A phenylalanine ends the chain of the target, a DUF3253 domain-containing protein from Ruficoccus, and offers its ring to a nanobody binder. All structures and binding outcomes here come from computation, not measurement.

Target sequence: MDEAKMRRVIFGVTRERGESGTACPSDAARKISPYKWRALMPQIIGAARRMAADGEIVMVQNGQPVDPATAKGAFRLRLPPGKF

Starting nanobody, numbered sequentially along its chain: QVQLQESGGGLVQAGGSLRLSCAKSGRTSIVNTMGWFRQAPGKEREFVAAIMLSVGFANYADSVKGRFTILRDKGMNTAYLQMNSLEPEDTAVYYCAARLRGVIGPDKYAFWGQGTQVTVSS

Computed backbone of the complex, before any changes:
């Protein structure tokens, strides 16, 4: 899967939730492949972590921003706050 | 380190257009966002526009929305600022800036160009 496409779709589904909302990584996978999205999940989760490490998106667990390098388990995605 | 080189500044009549370019070189892999700031005489430097290079998402100061467009090339080593419908109030030194990966905010830009003068005559 093309890294640039994954990032654009991940960012797009996150942006659709607005500044105060969150998206699930599966929202991006389902947008790419509605029938085979589960098979894409490892790639999508990897891309989302790389985006968070780059500061393009925020990983969230239990309503709180978490460190993409150390956080374990399922996470949601949120837009970075403010102007960048 | 990252080096930024601006070009494209100059004198233009009100209502005219100008395109600024900024090329980055050096350790460019540590940069994920490029932006433009400007400083008019006697004023503080202000944010104009920025683009996240990998996703192509841009945001703008309210004063330039609809008139300015920030773009990047496919190689993501050059950012452009297309400035249309220029007004005398747009007169300023325009600075290209770059933000490190993992750092967010308009006050977090680490690398700066030397600036290019844009003058809009009435």
């Amino acid at each position: 899967m093309d890294e640039a496409k994954m990032r654009r779709v991940i960012f797009g589904v996150t942006r659709e939730r607005g500044e105060s909302g969150t998206a699930c990584p599966s929202d991006a996978a389902r947008k790419i492949s509605p029938y085979k999205w589960r098979a894409l999940m490892p790639q999508i989760i990897g891309a989302a972590r790389r985006m968070a490490a780059d500061g393009e998106i925020v990983m969230v667990q239990n309503g709180q921003p978490v460190d993409p390098a150390t956080a374990k388990g399922a996470f949601r995605l949120r837009l970075p706050p403010g102007k960048f | 380190q990252v080096q930024l080189q601006e070009s494209g500044g100059g004198l233009v009549q009100a209502g005219g257009s100008l395109r600024l370019s900024c090329a980055k070189s050096g350790r460019t892999s540590i940069v994920n966002t490029m932006g433009w700031f400007r400083q008019a005489p006697g004023k503080e430097r202000e944010f104009v526009a920025a683009i996240m290079l990998s996703v192509g998402f841009a945001n703008y100061a309210d004063s330039v929305k609809g008139r300015f467009t920030i773009l990047r090339d496919k190689g993501m080593n050059t950012a452009y600022l297309q400035m249309n419908s220029l007004e005398p109030e747009d007169t300023a030194v325009y600075y290209c800036a770059a933000r490190l990966r993992g750092v967010i905010g308009p006050d977090k830009y680490a690398f700066w160009g030397q600036g290019t003068q844009v003058t809009v005559s009435s």

That terminal residue is Phe84. The target site also includes neighboring Lys83, a helix bearing Arg7, Phe11 and Arg15, and a helix end at Asp54 that leads into Gly55 and Glu56. All mutations are in the binder, and each mutant is compared with the baseline, the best design so far.

Asn59Tyr/Gly102Ala changes a CDR2 residue resting on target Lys83 and Phe84, and a CDR3 glycine whose backbone hydrogen-bonds to that of target Asp54. Adding the pair should make binding weaker. No reliable pose emerges; either larger side chain may crowd a close fit.

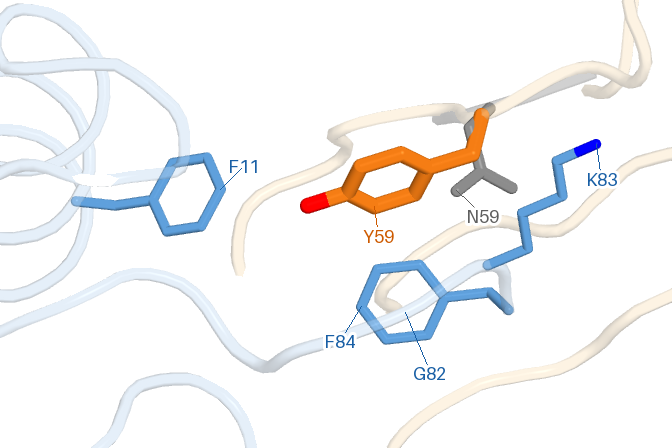
Asn59Tyr near target Lys83 and Phe84, with the old side chain gray, the new one orange and target residues blue. Throughout, dashed lines are the polar contacts of just the one model drawn; the description keeps to bonds found in a majority of the models.

Asn32Gln/Ile104Val alters a CDR1 hydrogen bond donor to the target's Asp54 backbone and a CDR3 residue lying against target Gly55. The pair is predicted to strengthen binding and becomes the baseline. Gln32 keeps the bond, while Val104 only grazes Gly55, so the contacts do not explain the gain.

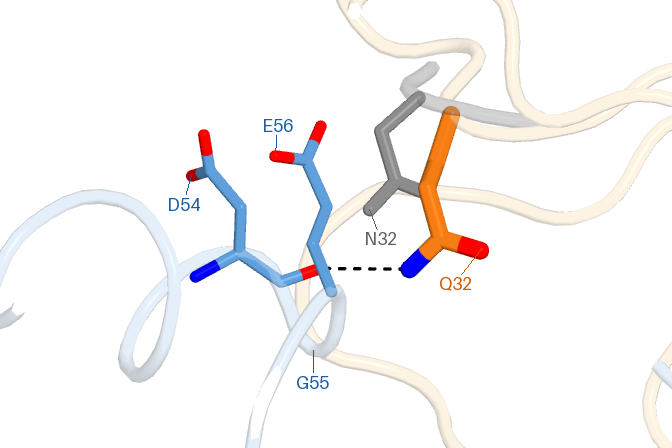
Asn32Gln beside target Asp54, Gly55 and Glu56.

Thr33Glu/Phe57Val/Asn59Arg replaces a threonine brushing target Phe84, a CDR2 ring covering target Phe11, Arg15 and Phe84, and the asparagine against target Lys83 and Phe84. Predicted binding afterwards is much weaker, with no dependable pose. Losing the ring could hurt, as could placing charges beside Phe84 and Lys83.

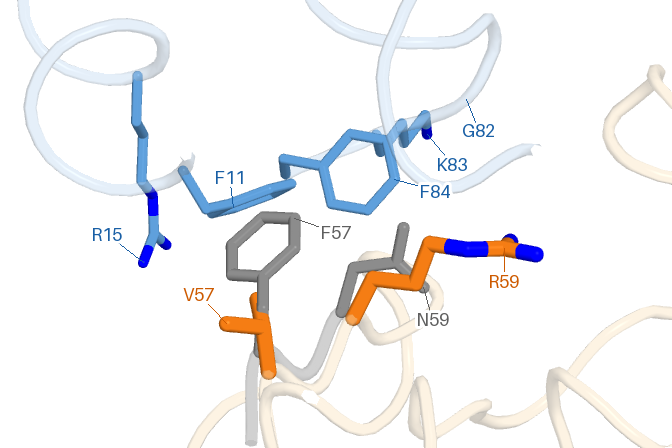
Phe57Val and Asn59Arg near target Phe11, Arg15, Lys83 and Phe84.

Phe57Leu/Arg101Ser changes the same ring and a CDR3 arginine that forms a salt bridge with target Asp54. Adding these should make binding much weaker. The complex cannot be placed with confidence. Leucine lacks a flat aromatic face, and serine lacks arginine's reach and charge, so either could be responsible.

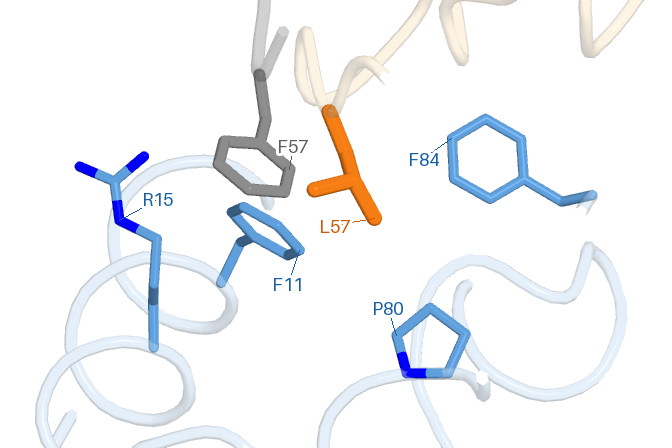
Phe57Leu with target Phe11, Arg15, Pro80 and Phe84.

Arg101Tyr/Gly102Asn replaces both CDR3 residues that hold target Asp54, by salt bridge and backbone hydrogen bond respectively. The pair greatly weakens predicted binding and leaves the pose uncertain. Tyrosine offers the acid no positive charge, and asparagine may not fit where glycine approaches so closely.

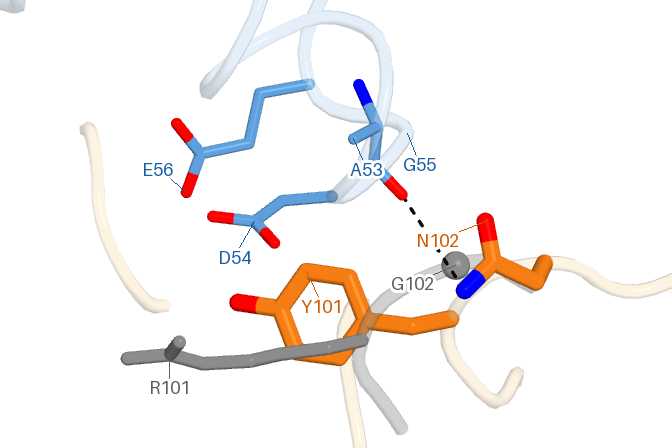
Arg101Tyr and Gly102Asn beside target Ala53 through Glu56.

Phe57Tyr/Gly102His/Tyr109Trp alters the ring on the target helix, the glycine at target Asp54, and a CDR3 tyrosine that contacts target Phe84 and hydrogen-bonds to its backbone. Binding after these mutations is expected to be weaker. No trustworthy pose results, and since all three add bulk, crowding is a possible cause.

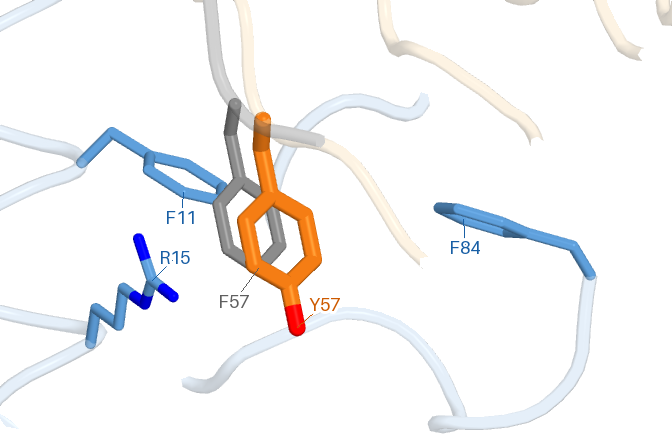
Phe57Tyr near target Phe11, Arg15 and Phe84.

Ile51Val/Phe57Trp trims a CDR2 residue that skims target Phe84 and enlarges the ring on target Phe11, Arg15 and Phe84. Adding them should make binding about the same, and the baseline stays. Val51 has no lasting contact, while Trp57 keeps the old partners and reaches target Leu79 and Pro80. Binder Phe47 gains Phe84, but binder Tyr109 loses its hydrogen bond there, so gains and losses may cancel.

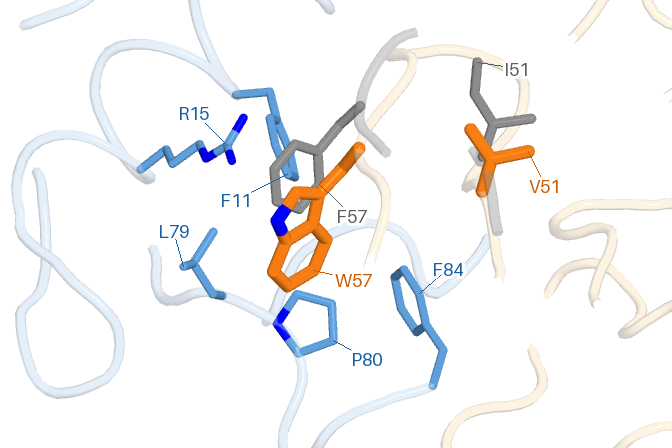
Phe57Trp and Ile51Val with target Phe11, Arg15, Leu79, Pro80 and Phe84.

Met52Phe/Arg99Tyr changes a CDR2 methionine touching target Glu56, Pro80 and Phe84, and a CDR3 arginine lying on Phe84. The pair is predicted to weaken binding greatly, and no clear pose is found. Rigid rings may fit poorly where flexible chains bend around the target.

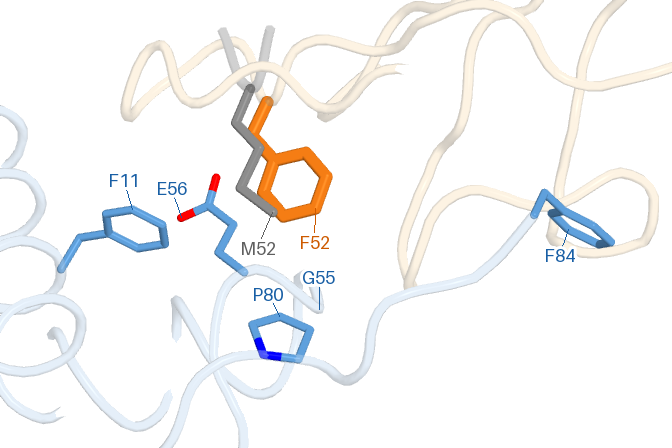
Met52Phe among target Phe11, Glu56, Pro80 and Phe84.

Ser29Asp/Tyr109Lys changes a CDR1 serine with no regular target contact and the tyrosine bonded to target Phe84. Modelled binding afterwards is much stronger, and this becomes the baseline. Neither new residue holds a steady contact, but the interface rearranges. Target Phe84 leaves binder Met52, Phe57 and Asn59 for the framework rings Phe37 and Phe47, and binder Gln32 gains target Glu56. Removing the tyrosine may open a better seat for Phe84, although Asp29 could also contribute.

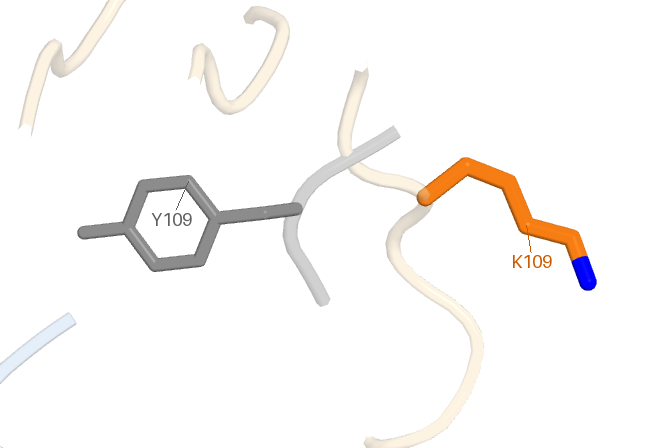
Tyr109Lys, with the old binder laid onto the new pose and no target residue close enough to draw.

Val55Ala/Val104Tyr alters a CDR2 valine on target Arg7 and Phe11, and a CDR3 valine now nestled against target Gly55, Val58 and Pro81. Adding the pair should make binding much weaker. The pose is unresolved; alanine may cover too little of the helix, or tyrosine may overfill its space.

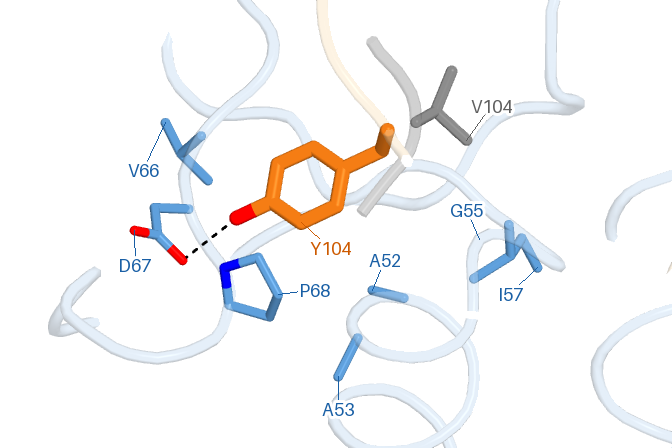
Val104Tyr near target Ala53, Gly55, Ile57 and Pro68.

Val55Phe/Gly102Pro/Lys108Ser changes the valine on target Arg7 and Phe11, the glycine now backbone-bonded to target Ala53, Asp54 and Gly55, and a CDR3 lysine grazing the last two. The set sharply weakens predicted binding. Phe55 adds target Met51 and Glu56, but Ser108 loses contact and Pro102 touches Asp54 and Gly55 without hydrogen bonds. Binder Gln32 also lets go of target Glu56, and binder Asn59 of target Lys83. Proline has no backbone NH to donate, making it a likely contributor.

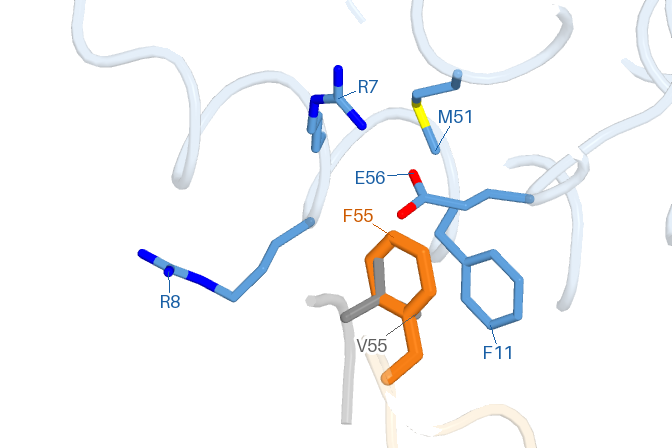
Val55Phe against target Arg7, Phe11, Met51 and Glu56.

Ala58Gln/Arg101Lys/Lys108Gln replaces a CDR2 alanine without steady contacts, the arginine paired with target Asp54, and the lysine skimming target Asp54 and Gly55. Binding after these is predicted to be stronger, and they enter the baseline. Gln58 remains unengaged, Gln108 brushes Gly55, and Lys101 rests on Asp54 without a salt bridge. That bridge appears dispensable, though the contacts offer no clear reason for the gain.

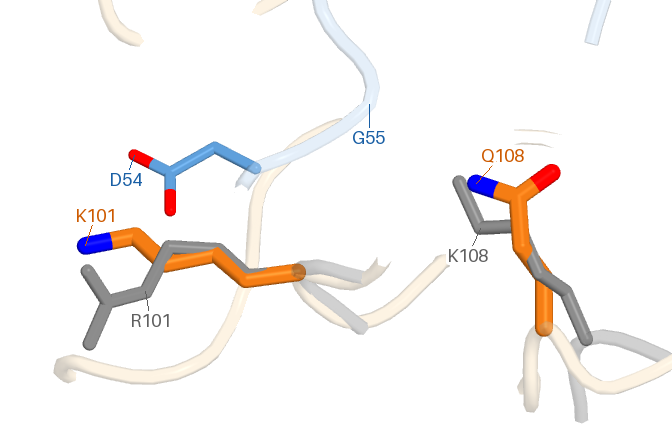
Arg101Lys and Lys108Gln near target Asp54 and Gly55.

Ser54Arg/Val55Ser/Gly102Pro alters a CDR2 serine lightly touching target Arg7 and Glu56, the valine on target Arg7 and Phe11, and the backbone-bonded glycine. Adding these should make binding much weaker. Arg54 brings a like charge close to Arg7, and Ser55 trades Phe11 for hydrogen bonds to Glu56. Pro102 again forfeits the backbone bonds, and binder Gln32 and Val103 lose theirs too. A new salt bridge from binder Lys101 to target Asp54 apparently cannot compensate.

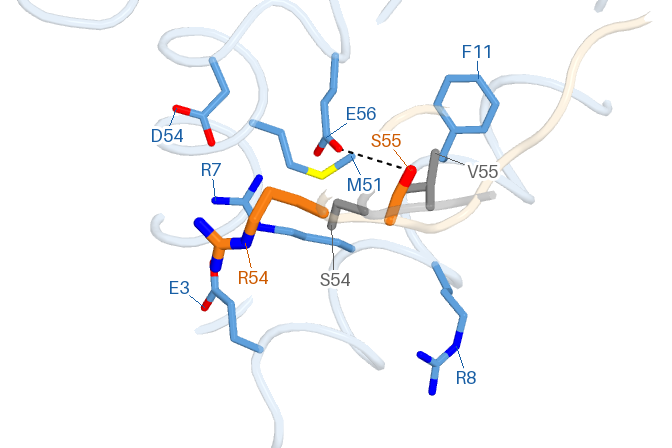
Val55Ser and Ser54Arg near target Arg7, Phe11 and Glu56.

Met52Tyr/Ala98Trp changes the methionine, now on target Phe11 and Glu56, and a CDR3 alanine at the edge of target Phe84. The pair is expected to weaken binding greatly, and no credible pose emerges. A ring at binder position 52 again accompanies a loss, though tryptophan could equally obstruct Phe84.

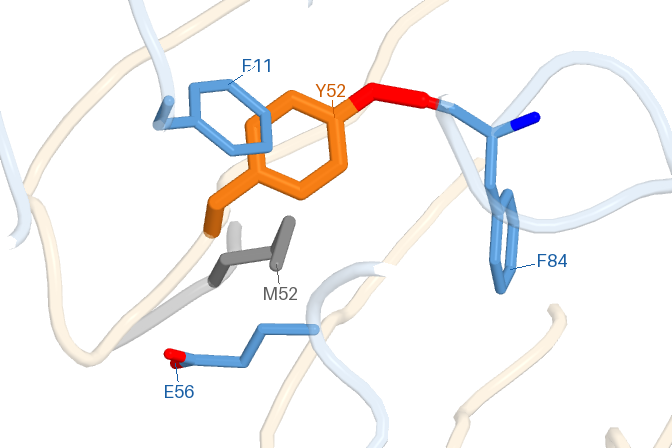
Met52Tyr near target Phe11, Glu56 and Phe84.

Lys101Arg/Val104Ile restores the starting residues in place of the lysine on target Asp54 and the valine on target Gly55, Val58, Pro80 and Pro81. Computed binding afterwards is weaker. Ile104 keeps the same partners, while Arg101 regains the salt bridge but sits close to target Arg7. Repulsion there may offset the bridge, or isoleucine may fit less comfortably.

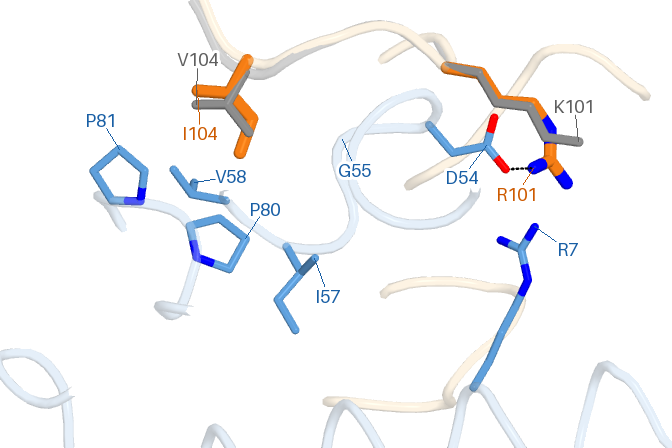
Val104Ile and Lys101Arg with target Arg7, Asp54, Gly55, Val58 and Pro81.

Phe57Ser/Val103Thr replaces the ring on target Phe11 and Arg15, and a CDR3 valine that contacts target Ala53 and Pro68 and bonds to the Ala53 backbone. Adding the pair should make binding much weaker. Ser57 retains only Phe11, and Thr103 loses the bond and scarcely touches either partner. Binder Ser54 gains a hydrogen bond to target Glu56, but binder Asp62 loses its salt bridge to target Lys83, and binder Val104 leaves target Val58. Both mutations probably sacrifice useful nonpolar packing.

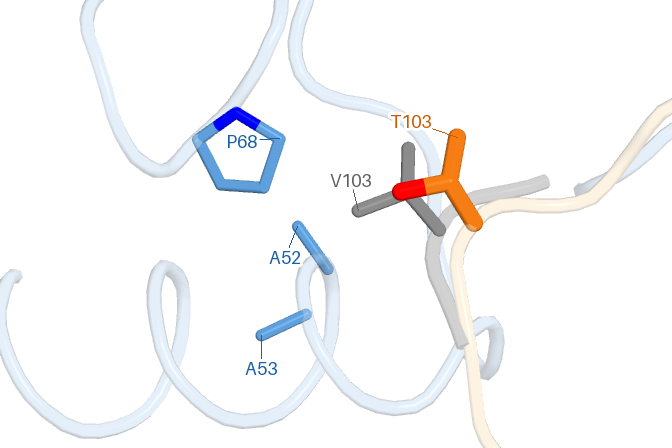
Val103Thr beside target Ala52, Ala53 and Pro68.

The best design carries Ser29Asp/Asn32Gln/Ala58Gln/Arg101Lys/Ile104Val/Lys108Gln/Tyr109Lys. It has a confidently modelled interface and is predicted to bind much more strongly than the start.

Final sequence: QVQLQESGGGLVQAGGSLRLSCAKSGRTDIVQTMGWFRQAPGKEREFVAAIMLSVGFQNYADSVKGRFTILRDKGMNTAYLQMNSLEPEDTAVYYCAARLKGVVGPDQKAFWGQGTQVTVSS

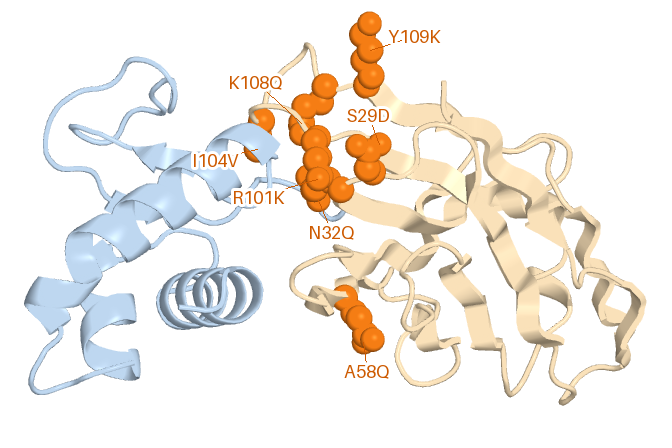
The final complex, with the target pale blue, the binder pale orange and side chains differing from the start as orange spheres.

Because mutations always come in groups, preferences at single positions are inferences. The predictions favor seating target Phe84 against binder Phe37 and Phe47, with lysine rather than a ring at binder position 109. Target Lys83 is held by binder Asn59, Asp62 and the Tyr60 backbone. The target's Arg7, Phe11 and Arg15 surface suits the binder's flexible Met52, compact Val55 and aromatic Phe57, where tryptophan also seems tolerated. Target Ala53 through Gly55 favors backbone hydrogen bonding from binder Gln32, Gly102 and Val103, with Lys101 alongside and the small nonpolar side chains of Val103 and Val104 packing nearby.

The predictions argue against replacing binder Gly102, putting rings at binder position 52, shrinking the hydrophobic residues at 55 and 57, or bringing positive charge close to target Arg7.